Nanobody variants against the Barwin domain of pro-hevein

The target is the Barwin domain of pro-hevein from Hevea brasiliensis: GSASNVLATYHLYNSQDHGWDLNAASAYCSTWDANKPYSWRSKYGWTAFCGPVGAHGQSSCGKCLSVTNTGTGAKTTVRIVDQCSNGGLDLDVNVFRQLDTDGKGYERGHITVNYQFVDCGD

The starting nanobody, numbered sequentially along its chain, is: ELQLVESGGGLVQAGGSLTVSCAASGRTSSIVRAGWSRQAPGKERELVAVIFRSGDILYADTVKGRFTISRDNAKNTLYLQMNSLKPEDTAMYYCAAALDPYDRFKYWGQGTQVTVSG

Backbone model:
Amino acid sequence: GSASNVLATYHLYNSQDHGWDLNAASAYCSTWDANKPYSWRSKYGWTAFCGPVGAHGQSSCGKCLSVTNTGTGAKTTVRIVDQCSNGGLDLDVNVFRQLDTDGKGYERGHITVNYQFVDCGD
Amino acid sequence: ELQLVESGGGLVQAGGSLTVSCAASGRTSSIVRAGWSRQAPGKERELVAVIFRSGDILYADTVKGRFTISRDNAKNTLYLQMNSLKPEDTAMYYCAAALDPYDRFKYWGQGTQVTVSG
């Protein structure tokens, strides 16, 4: 599934500082995914998911999204580890800044993205 | 602490208009974004509109062109003007705010009921 022109905000997960530990980050998906190998947990940057296309809750935990910032064209793959209520994505701030190549989204508090569910390759 | 109190809900006929208000008190100068969400019985809470400190505004697709969010910083009040109301807009409407750019909506009011008949 895919969606266009979706709100994305940013969240401070401190994923690297926490050793990519889903429990330490208090991520919603930790109930099911906390014991995944380090290589799985650290393969992609993290996001919360509450977008208009795709199941909310447990059934989307661990799935991957290809995310494109419509304003800059920057693209990356992220893993769903959490839920949100903004109607779109709540990206780890490092992922957000990677997509926010002109810096304007960070200052405004949000960017507009397109996303598509993709195979995580694991 | 930040407190949010909604008012202005009620019963309105389909096609009608209604404005709901959210009075904020306490740490209002720290608000980085504020908005409205709604929840109909048996459904998930859904975002309706957000206004950021920058003045940027975003709406859910289901309300674009019909609803207008605004704020009066002097009165610390957030408004949602709802026009062309439909029965599908019937829900409890919640005001919400965040005080830190990294925080999700942490502060919520208790809600005001909007019921659209017809």

All structures and binding effects described here are computed predictions, not measurements.

What is the predicted binding consequence of p.Phe52Asn/p.Arg104Ile, in the binder's CDR2 and CDR3 loops? Decline. Neither this variant nor the start can be placed reliably on the target, so contacts offer no explanation, and neither mutation can be blamed alone.

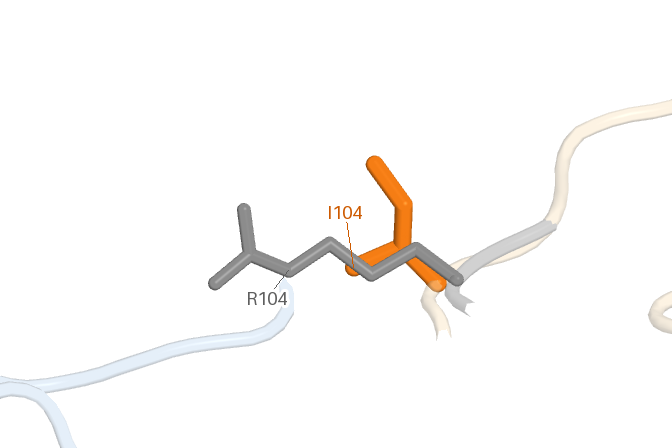
Close-up of p.Arg104Ile with the old binder overlaid on the new pose: old side chain gray, new orange, and no target residue (blue elsewhere) near enough to draw. In every panel, a dashed line is a polar contact in that particular model; the text follows the consensus of the predictions, so the two can differ.

How would you describe the impact of p.Phe52Ile on binding? Negative, by prediction. The pose is again uncertain, though the result suggests that being hydrophobic is not enough to replace this aromatic ring. The start remains the working design.

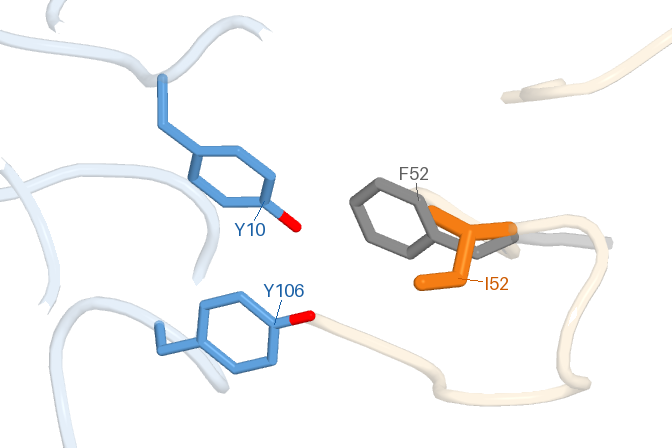
p.Phe52Ile near target Tyr10 and Tyr106, with the old binder overlaid on the new pose.

Would one anticipate p.Val50Ile, in CDR2, to bind less well than the working design? No, better binding is predicted. A credible pose emerges, with binder Ile50 just grazing target Leu7. The extra carbon may improve the fit, although so light a contact hardly explains the gain. This becomes the working design.

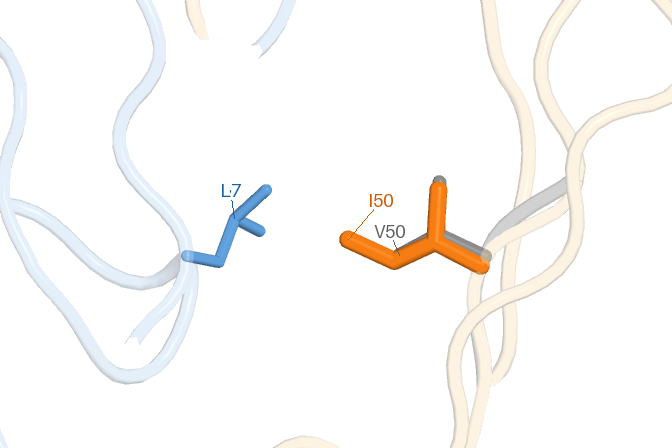
p.Val50Ile beside target Leu7.

Is the modelled effect of p.Leu58Phe, also in CDR2, enhancing, neutral or detrimental for affinity? Strongly enhancing. Leucine rests against target Leu7, while phenylalanine reaches both Leu7 and His110. Binder Leu47, Ile50 and Phe52 also settle against target Gly87, Asn86 and Leu7, respectively, so the broad ring seems to seat this whole face better. The mutation is kept.

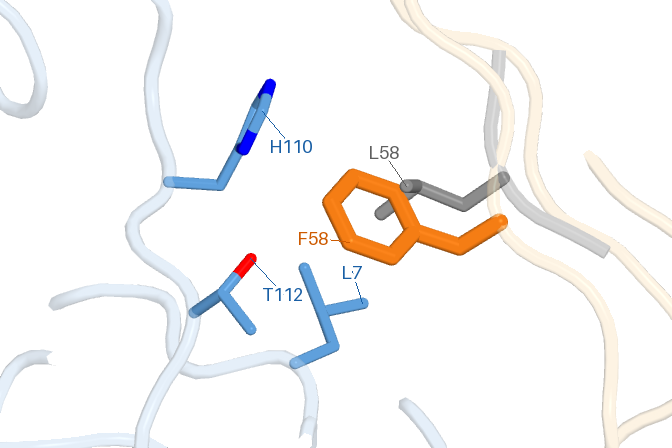
p.Leu58Phe with target Leu7, His110 and Thr112.

What verdict sums up the predicted binding consequence of p.Pro101His/p.Arg104Met, in CDR3? Improvement. Histidine keeps proline's contact with target Tyr10 and adds Gly109. Arginine had lain against target His11 and Asp90, with a hydrogen bond to Tyr13 and salt bridges to Asp82 and Asp90. Methionine gives up those bonds and lies along target Ser85, Asn86 and Asp90.

Burying charges costs them their surrounding water, which may explain why these salt bridges are dispensable. The credit cannot be divided between the mutations, and both are carried forward.

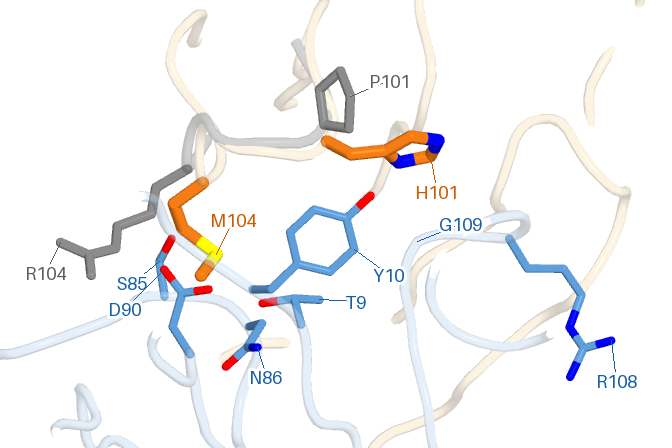
p.Pro101His/p.Arg104Met with target residues including Tyr10, Ser85, Asn86, Asp90 and Gly109.

What impact is p.Asp56Val, in CDR2, expected to have on binding? A strongly negative one. Aspartate forms a salt bridge with target Arg108 and a hydrogen bond with His110. Valine still touches that histidine but can make neither bond, which probably accounts for the drop. Elsewhere, binder Ile50 gains contact with target Leu7, while binder Glu44 loses its packing against target His56.

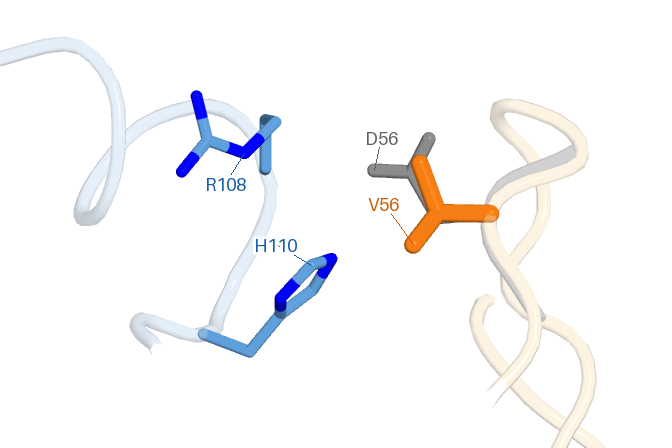
p.Asp56Val facing target Arg108 and His110.

Would one anticipate weaker binding from p.Arg33Tyr, in CDR1? Yes, much weaker binding is predicted. Arginine only brushes target Thr9 and Gly109, and tyrosine finds no lasting contact, so the local change explains little. The effect may be indirect: binder Glu44 loses its hydrogen bond and packing with target His56, and binder Tyr102 leaves target Val93.

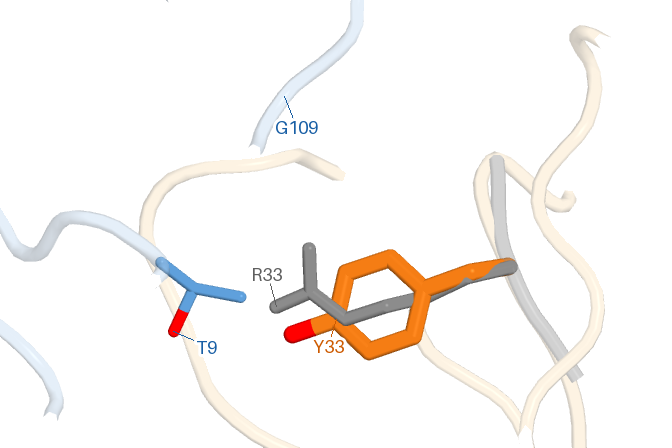
p.Arg33Tyr near target Thr9 and Gly109.

How should the computed effect of p.Tyr102Asp, in CDR3, on affinity be classified? Strongly detrimental. Tyrosine nestles among target Tyr10, His11, Leu12 and Val93, hydrogen bonding to Tyr106 and, through its backbone, to His11. Aspartate retains only the backbone bond and the packing against target Tyr10 and Leu12. A short, charged side chain probably suits this largely hydrophobic patch poorly.

Binder Met104 picks up target Cys84, but binder Asp56 loses its salt bridge and Glu44 its packing.

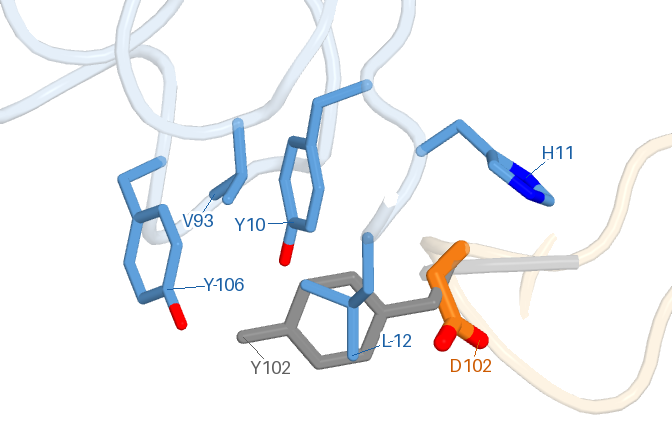
p.Tyr102Asp among target Tyr10, His11, Leu12, Val93 and Tyr106.

What does p.His101Trp/p.Tyr102Asn mean for predicted binding? Decline. Tryptophan adds target Arg108 to histidine's contacts, and binder Met104 gains target Cys84. Asparagine touches and hydrogen bonds with target His11 and Leu12, but loses Tyr10, Val93 and Tyr106. The new contacts may not repay the missing tyrosine ring, though neither mutation is tested alone.

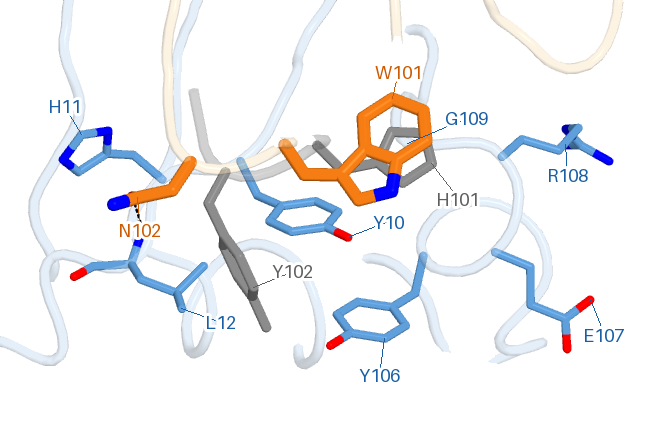
p.His101Trp/p.Tyr102Asn with target Tyr10 to Leu12 and Tyr106 to Gly109.

How would you describe the modelled impact of p.Phe52Lys on binding? Sharply negative. In the working design, Phe52 lies against target Leu7 and His110; with lysine, the binder has no dependable pose. A flexible, charged chain is presumably a poor substitute for a flat ring on that surface.

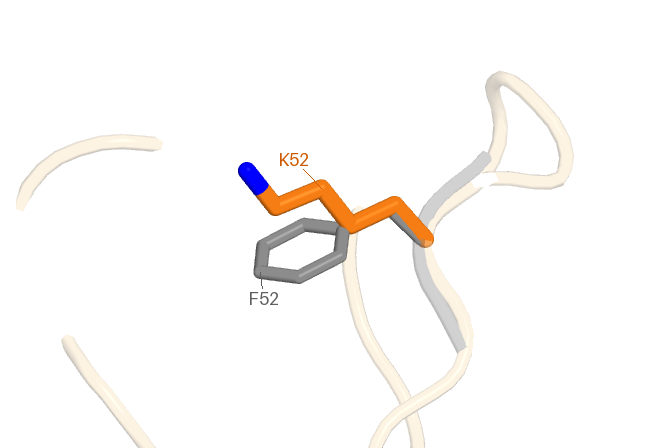
p.Phe52Lys with the old binder overlaid on the new pose and no target residue close enough to draw.

Should p.Phe52Gln be expected to bind less well than the working design? Yes, far weaker binding is expected, and the pose is again unresolved. Glutamine is neutral, so charge cannot be the whole story. Every replacement tried here removes the aromatic ring, the likeliest common cause.

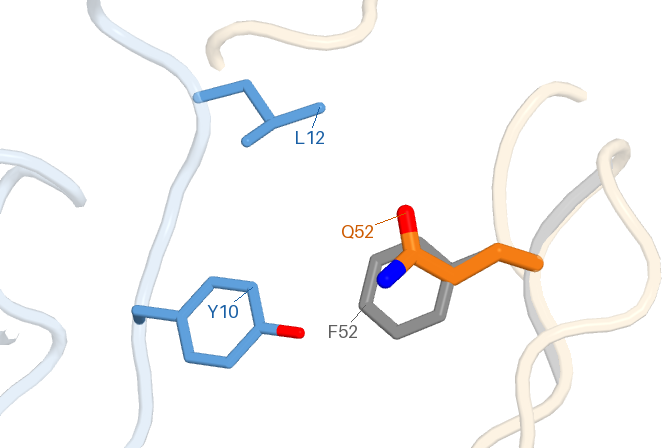
p.Phe52Gln near target Tyr10 and Leu12, with the old binder overlaid on the new pose.

Is p.Met104Gln enhancing, neutral or detrimental for predicted affinity? Detrimental. Glutamine trades target Ser85 and Asn86 for Cys84, stays against Asp90, and hydrogen bonds to Asp90 and the Gln83 backbone. Binder Arg33 gains packing with target Thr9, and binder His101 bonds to the backbone of target Glu107.

However, binder Tyr102 loses target Val93 and Tyr106, and binder Glu44 loses its packing. The new bonds may draw CDR3 away from a better fit.

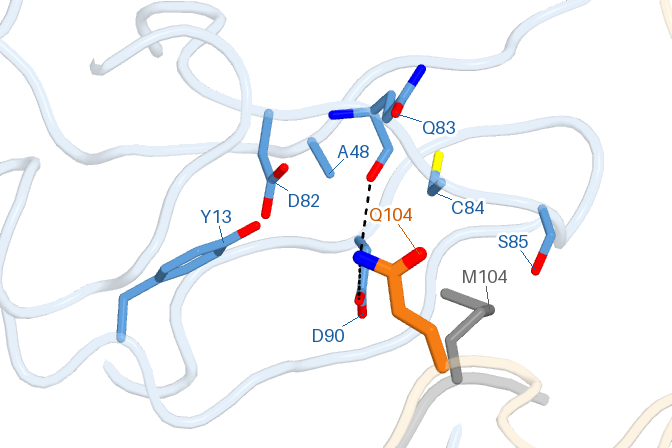
p.Met104Gln with target residues including Gln83, Cys84, Ser85 and Asp90.

What binding consequence is predicted for p.Tyr102Phe? Negligible. Phenylalanine keeps all of tyrosine's packing and its backbone bond, losing the hydrogen bond to target Tyr106. Binder Arg33 and Met104 gain packing with target Thr9 and Cys84, respectively. The ring appears to matter more than its hydroxyl. With no clear gain, the working design keeps Tyr102.

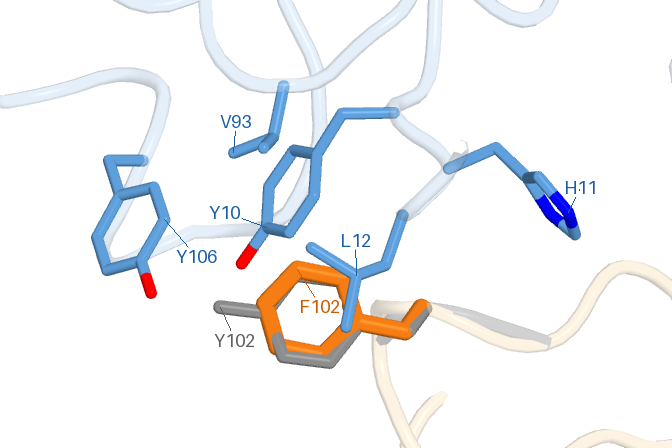
p.Tyr102Phe among target Tyr10, His11, Leu12, Val93 and Tyr106.

What is the likely impact of p.Phe58Val on binding? Negative, by prediction. Valine touches target Leu7 as phenylalanine does, but binder Leu47, Ile50 and Phe52 lose the very contacts that arrived with Phe58. This supports the idea that the ring helps its neighbours sit against the target.

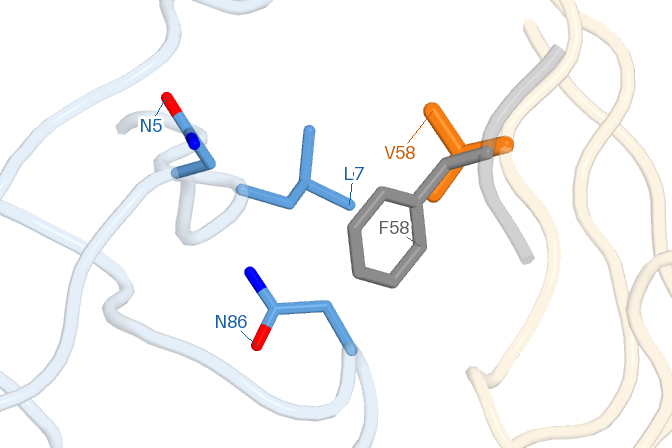
p.Phe58Val with target Asn5, Leu7 and Asn86.

Would one anticipate p.Phe58Leu/p.Met104Arg to bind less well than the working design? Yes, much weaker binding is predicted. Restoring these starting residues replaces the ring on target Leu7 and the methionine along target Ser85, Asn86 and Asp90, and no reliable pose remains. The earlier comparison at position 58 suggests leucine contributes, but arginine's share is unknown.

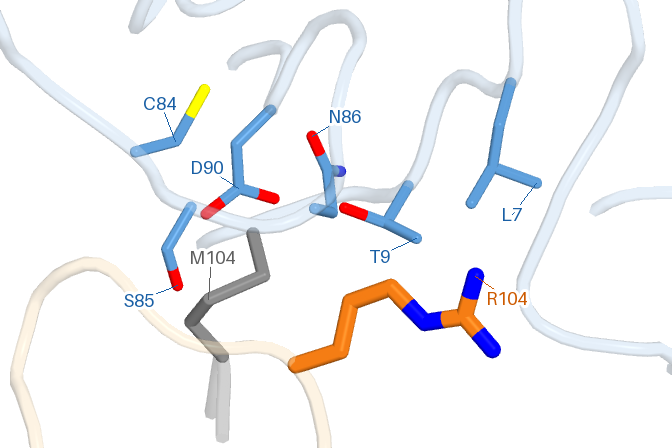
p.Met104Arg with target residues including Cys84, Ser85, Asn86 and Asp90.

The best design overall carries p.Val50Ile/p.Leu58Phe/p.Pro101His/p.Arg104Met. Its interface is modelled with confidence, and it is predicted to bind far better than the start: ELQLVESGGGLVQAGGSLTVSCAASGRTSSIVRAGWSRQAPGKERELVAIIFRSGDIFYADTVKGRFTISRDNAKNTLYLQMNSLKPEDTAMYYCAAALDHYDMFKYWGQGTQVTVSG

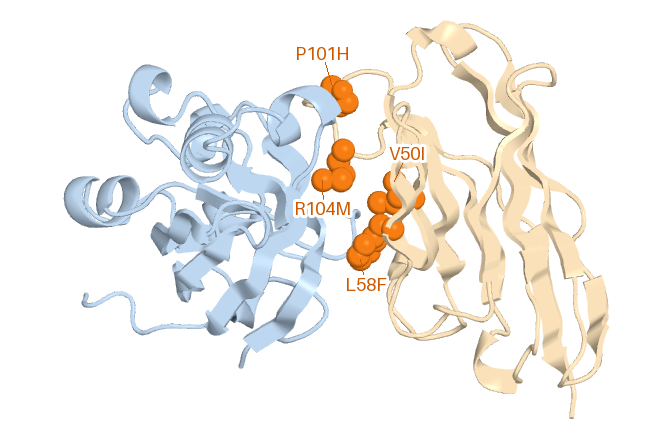
The final complex, with the target pale blue, the binder pale orange and side chains that differ from the start as orange spheres.

What, then, does this target want? In CDR2, the predictions favor aromatic rings at binder positions 52 and 58, over the target's Leu7 and His110 patch, and an acidic Asp56 facing target Arg108 and His110. Binder Ile50 and framework Leu47 supply nonpolar packing around target Asn86, while framework Glu44 hydrogen bonds to target His56, though neither framework position is varied.

In CDR3, they favor tyrosine or phenylalanine at 102, against target Tyr10, His11, Leu12 and Val93, together with the binder's His101 and Met104 pair. They argue against removing the rings at 52, 58 or 102, and against valine at 56, tyrosine at 33 or glutamine at 104. Extra hydrogen bonds appear to be a poor trade when they cost aromatic packing.